# Fitting an antibody to an archaeal rubredoxin-like protein

The starting design is an antibody Fv whose heavy chain (HC) and light chain (LC) both rest against the target, a rubredoxin-like domain-containing protein from Archaea. Every structure and binding verdict here is computed, not measured.

Target: MIECVICGWEGEEKDLIMVPTCPDCTTGHLKLFRMIFRKDGTLECPKCSWRGPKEDAVWEPECPKCGSPYLREKQVQK

Starting design: VH: QVQLVQSGAEVKKPGSSVKVSCKASGGSFRHYAISWVRQAPGQGLEWMGGILAAYGTVNYAQKFQGRVTITADESTSTAYMELSSLRSEDTAVYYCARGQGYRPTFAFWGQGTLVTVSS VL: DIQMTQSPSSLSASVGDRVTITCRASQSVLGLLNWYQQKPGKAPKLLIYAASQLLSGVPSRFSGSGSGTDFTLTISSLQPEDFATYYCQQSRNSLATFGQGTKVEIK

Numbering runs sequentially along each chain, not by an antibody scheme. HC CDR1 meets the target's Pro23, Asp24 and Trp50, while HC CDR3 reaches its Thr26–Thr27 loop and the strand carrying Val58 and Glu60. The LC covers target Glu13, Met18, Glu55, Trp59 and Pro61. Each candidate modifies the working design, meaning the best so far, and only improvements are kept.

## The LC loops and the target's glutamates

Q: Does LC p.Ser28Ala affect how the antibody binds?

A: It doesn't appear to in the prediction. This CDR1 serine hydrogen-bonds to target Glu13, whereas alanine only grazes Glu13 and Glu73. The bond seems dispensable, but with no gain, serine stays.

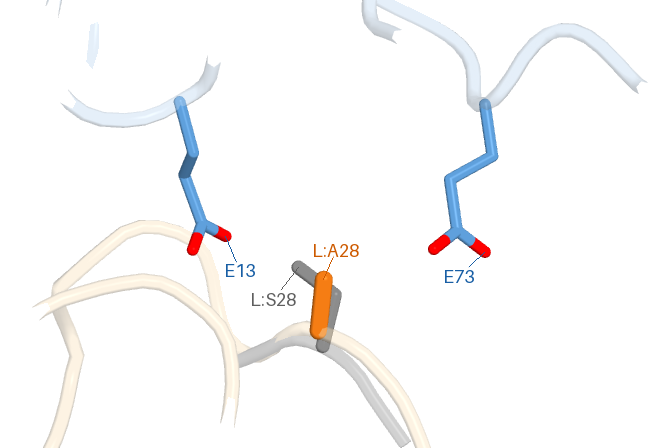
LC p.Ser28Ala beside target Glu13 and Glu73, with the old side chain gray, the new one orange and target residues blue. Throughout, dashed lines are the polar contacts of just the one model drawn; the text follows the consensus of the predictions, so the two can differ.

Q: Can LC p.Leu30Ser + p.Arg92Leu be regarded as beneficial?

A: No, it is predicted to be highly detrimental. LC Leu30 lies against target Glu13 and Pro61, and Arg92 in LC CDR3 forms a salt bridge with target Glu73. The candidate cannot be placed reliably. Losing the nonpolar side chain, the charge or both could be responsible.

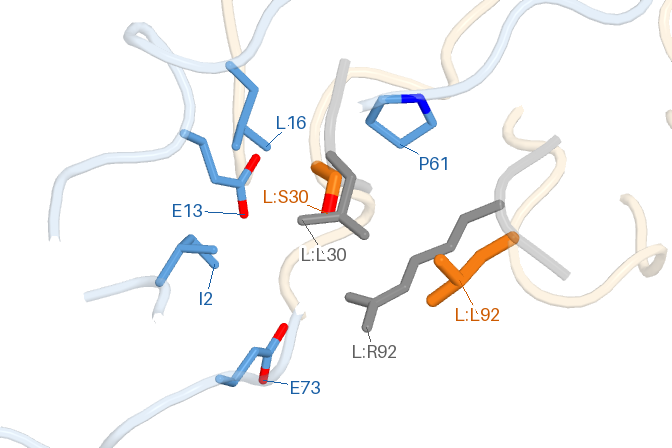
LC p.Leu30Ser + p.Arg92Leu overlaid on the earlier pose, near target Glu13, Pro61 and Glu73.

Q: Does LC p.Ser56His favour binding or disfavour it?

A: It strongly disfavours predicted binding. This CDR2 serine only brushes target Glu55, yet histidine leaves no dependable pose. A ring may be too bulky here, though so light a contact explains little.

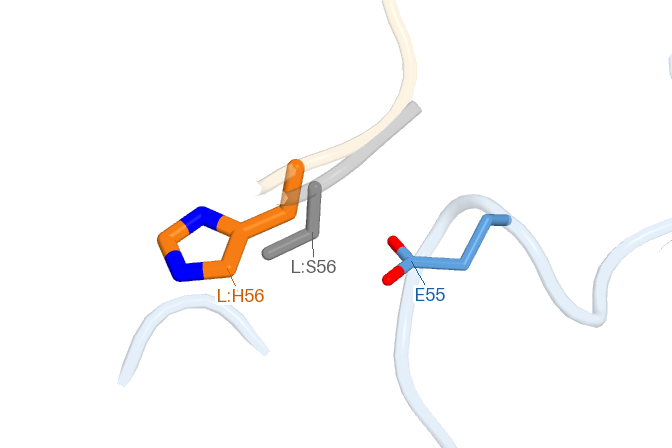
LC p.Ser56His overlaid on the earlier pose beside target Glu55.

## HC CDR1 and the LC face near Trp59

Q: Does HC p.His31Lys + LC p.Leu32Met bind less well than the working design?

A: No, about as well in the model. HC Lys31 keeps histidine's contact with target Asp24 and adds a hydrogen bond to its backbone. LC Met32 keeps target Pro61 but loses Met18. Gains and losses may cancel, and neither substitution is kept.

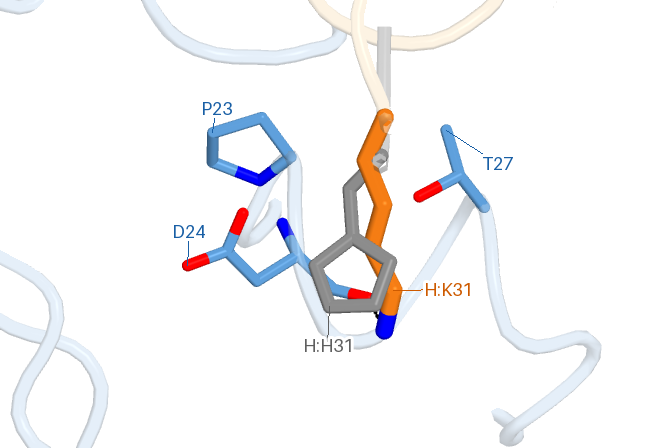
HC p.His31Lys with target Pro23, Asp24 and Thr27.

Q: Does HC p.Tyr32Asp affect binding?

A: It seems to: predicted binding weakens greatly. Tyrosine rests on target Pro23 and hydrogen-bonds to Trp50, while the aspartate candidate has no trustworthy placement. It removes the ring and puts negative charge near target Asp24, both plausible costs.

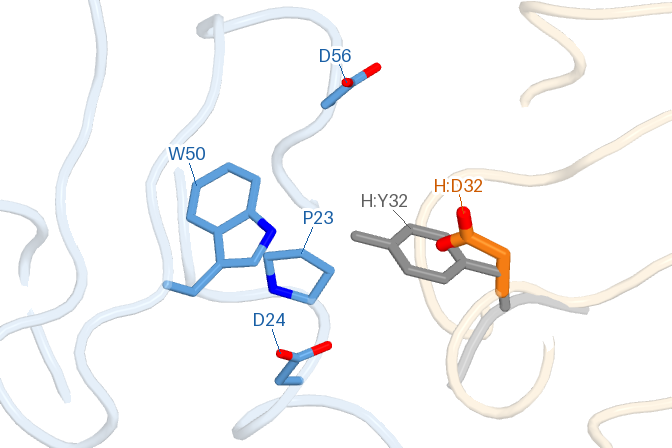
HC p.Tyr32Asp overlaid on the earlier pose, among target Pro23, Asp24, Trp50 and Asp56.

Q: Is HC p.Ser28Arg + LC p.Tyr49Phe beneficial for engaging the target?

A: Yes, the model finds it beneficial. HC Ser28 hardly reaches target Asp24, but arginine forms a salt bridge with it and lies against Trp50. In the LC framework, Phe49 retains tyrosine's contacts with target Glu55 and Trp59 and adds Lys54. Either substitution could supply the gain, and both enter the working design.

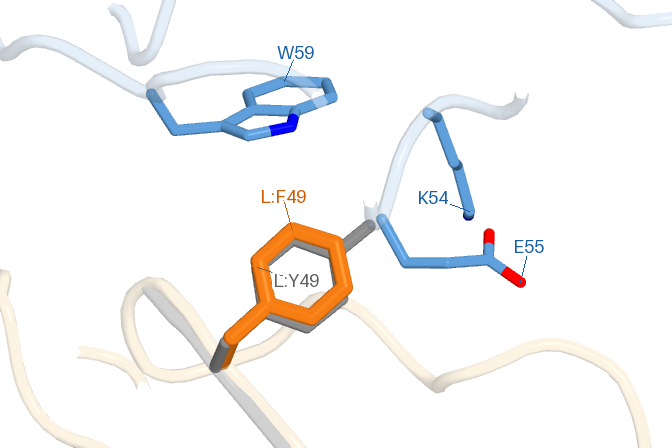
LC p.Tyr49Phe with target Lys54, Glu55 and Trp59.

Q: Does HC p.His31Asn favour binding or disfavour it?

A: Neither, the prediction suggests. Histidine now only skims target Pro23 and Asp24. Asparagine hydrogen-bonds to the Asp24 backbone, but HC Tyr32 loses its bond to target Trp50. As with lysine, the added bond brings no net benefit, so histidine stays.

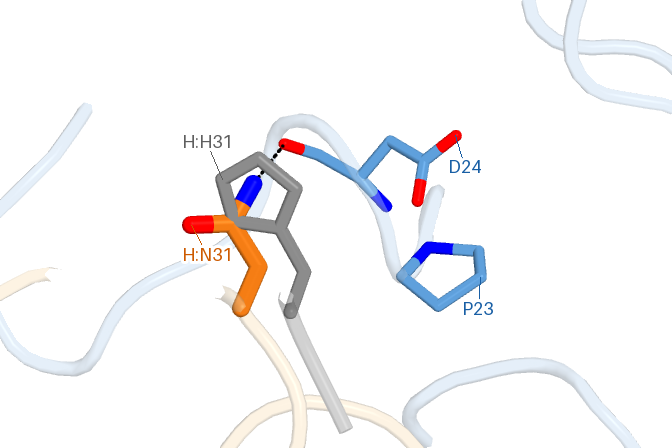
HC p.His31Asn beside target Pro23 and Asp24.

## HC CDR3 and its surroundings

Q: Does HC p.Ala107Val bind less well than the working design?

A: No, it is predicted to bind better. Alanine scarcely meets target Glu55, whereas valine packs against it, and HC Gln100 regains a contact with target Ala57. The branched side chain probably fills a small gap. Val107 is carried forward.

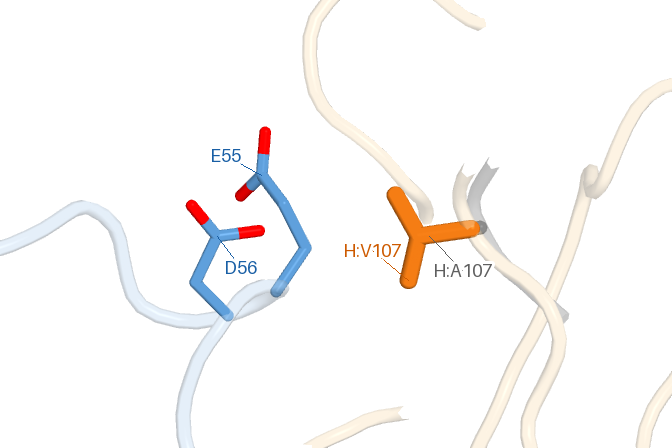
HC p.Ala107Val beside target Glu55 and Asp56.

Q: Does HC p.Arg28Asp + p.Gly101Ala alter binding?

A: It seems to: modelled binding falls sharply, and no reliable pose emerges. HC Arg28 engages target Asp24, Ser49 and Trp50, and aspartate would be expected to repel Asp24. Alanine also adds bulk where HC Gly101 lightly meets target Pro23 and Val58. The two effects cannot be separated.

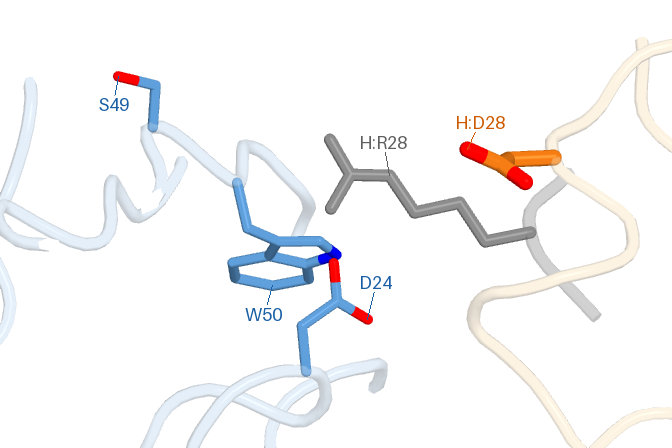
HC p.Arg28Asp with target Asp24, Ser49 and Trp50.

Q: Can HC p.Gly101Ala + p.Tyr102Asp be considered beneficial?

A: No, it is computed to be very detrimental. HC Tyr102 spans target Thr27, Gly28, Val58 and Glu60, hydrogen-bonding to the last. Aspartate merely grazes target Thr26, and HC Ala101 finds no steady partner. Replacing a broad ring with an acid near Glu60 looks costly, although alanine may share the blame.

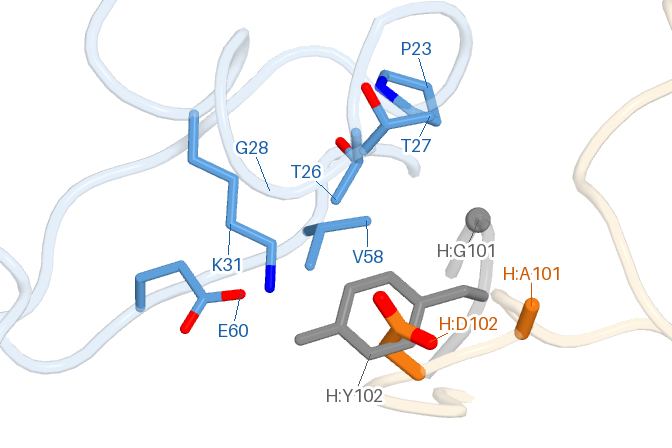
HC p.Gly101Ala + p.Tyr102Asp with target residues including Thr26, Thr27, Val58 and Glu60.

Q: Does HC p.Gly101Leu alone favour binding or disfavour it?

A: It heavily disfavours predicted binding. Glycine's faint contacts with target Pro23 and Val58 give way to an uncertain pose. The loop may need glycine's small size or backbone freedom.

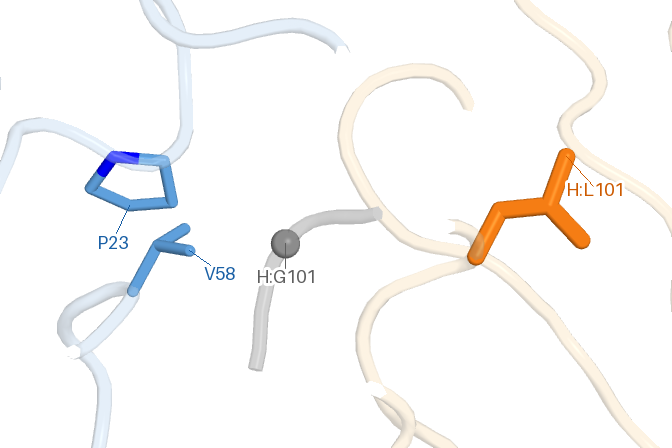
HC p.Gly101Leu overlaid on the earlier pose beside target Pro23 and Val58.

Q: Does HC p.Gly101Arg + LC p.Leu30Ile bind less well than the working design?

A: Yes, far less well in the model. HC Arg101 reaches target Thr26 and hydrogen-bonds to the Pro23 backbone, while LC Ile30 adds target Leu16 to leucine's contacts. However, HC CDR1 loses hydrogen bonds to target Ser49 and Trp50 and a contact with Asp24. Arginine may disturb that neighbouring loop, though isoleucine's effect is not isolated.

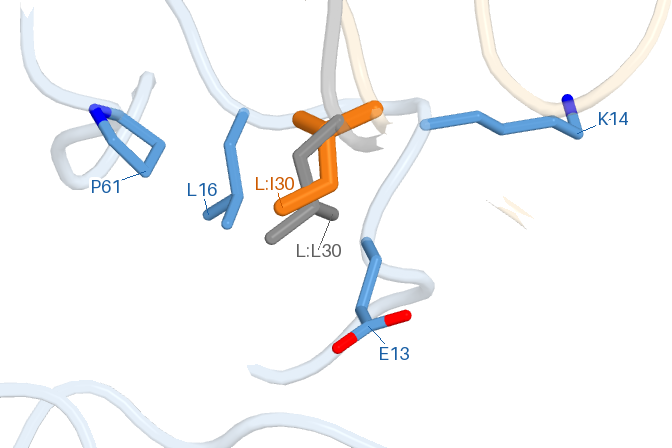
LC p.Leu30Ile near target Glu13, Lys14, Leu16 and Pro61, with the old binder overlaid on the new pose.

## Around target Met18, Glu55 and Glu60

Q: Does LC p.Gly31Leu affect binding?

A: It seems to: predicted binding improves. This CDR1 glycine hardly contacts target Met18, while leucine covers both Leu16 and Met18. LC Leu30 also shifts from target Glu13 to Leu16. Burying this nonpolar patch probably outweighs the packing lost by LC Leu32 and Phe49. Leu31 joins the working design.

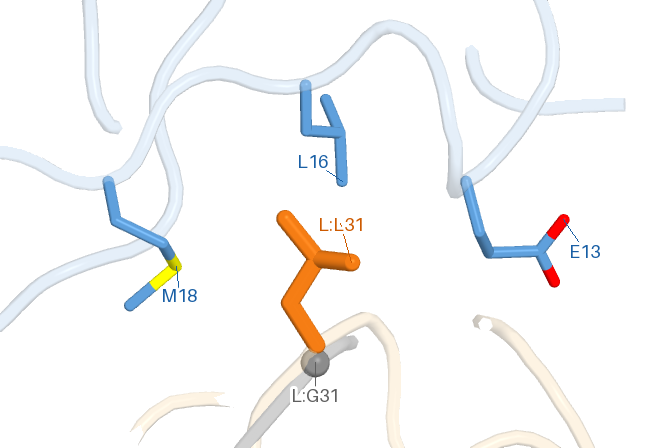
LC p.Gly31Leu with target Glu13, Leu16 and Met18.

Q: Is LC p.Phe49Leu beneficial for engaging the target?

A: No, it is predicted to be strongly detrimental. Leucine still meets target Trp59 but loses Glu55, and HC Arg28 loses its packing against target Trp50. Tyrosine and phenylalanine both span Glu55 and Trp59, suggesting that an aromatic ring supplies the necessary reach.

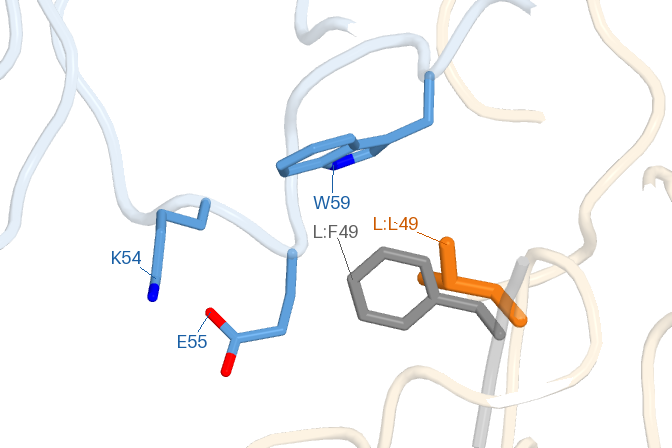
LC p.Phe49Leu with target Lys54, Glu55 and Trp59.

Q: Does HC p.Arg103Leu favour binding or disfavour it?

A: It greatly disfavours modelled binding. This CDR3 position trades a salt bridge with target Glu60 for packing against Val58. On such an acidic surface, nonpolar contact appears a poor replacement for positive charge.

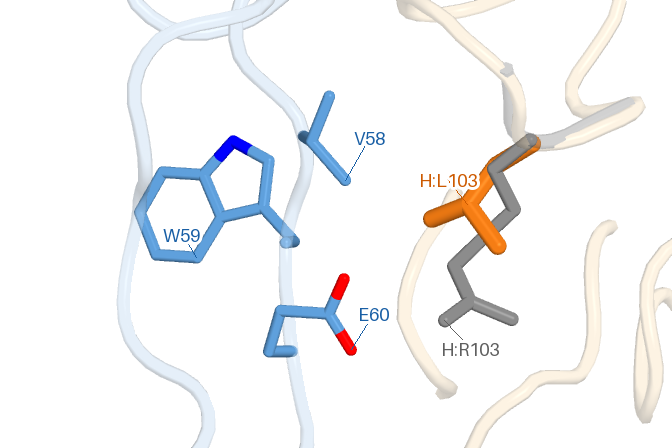
HC p.Arg103Leu with target Val58, Trp59 and Glu60.

Q: Does LC p.Ser56Tyr bind less well than the working design?

A: Yes, much less well by prediction. Serine now hydrogen-bonds to target Glu55, which tyrosine only brushes. HC CDR3 also loses contacts with target Thr27 and Asp56. Together with the histidine result, this suggests the site suits a small side chain.

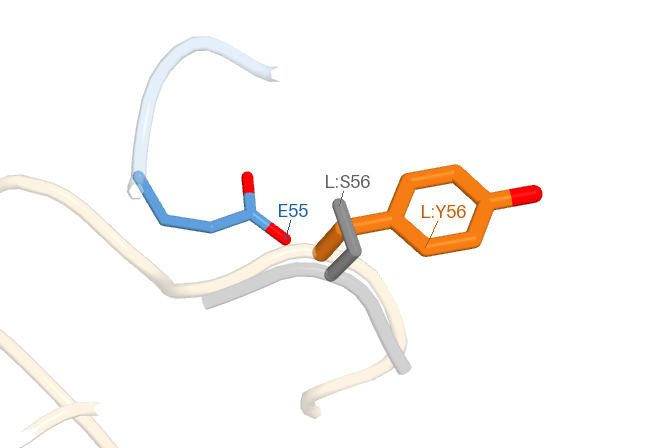
LC p.Ser56Tyr beside target Glu55.

## The whole interface

The best design carries HC p.Ser28Arg + p.Ala107Val and LC p.Gly31Leu + p.Tyr49Phe. It is predicted to bind far better than the start, with moderate confidence in its modelled interface.

Final design: VH: QVQLVQSGAEVKKPGSSVKVSCKASGGRFRHYAISWVRQAPGQGLEWMGGILAAYGTVNYAQKFQGRVTITADESTSTAYMELSSLRSEDTAVYYCARGQGYRPTFVFWGQGTLVTVSS VL: DIQMTQSPSSLSASVGDRVTITCRASQSVLLLLNWYQQKPGKAPKLLIFAASQLLSGVPSRFSGSGSGTDFTLTISSLQPEDFATYYCQQSRNSLATFGQGTKVEIK

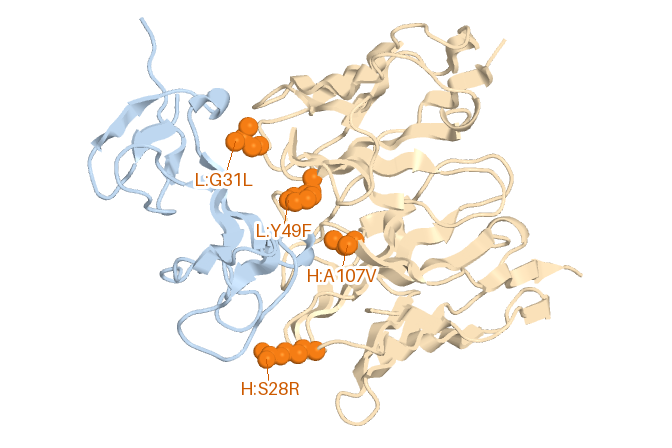
The final complex, with the target pale blue, the binder pale orange and side chains that differ from the start as orange spheres.

The predictions favour positive charges facing the target's acids: HC Arg103 at Glu60 and, on evidence from paired substitutions, HC Arg28 at Asp24 and LC Arg92 at Glu73. They favour aromatic rings at HC 32, LC 49 and probably HC 102, facing target Pro23, Trp59 and Val58 respectively. They also reward nonpolar packing, with LC Leu31 over target Leu16 and Met18, and HC Val107 against target Glu55.

LC 28 and HC 31 tolerate the substitutions tried. The models argue against putting acids in place of the HC's contacting tyrosines or Arg28, and against enlarging HC Gly101 or LC Ser56, even where their light contacts seem to invite a bigger side chain.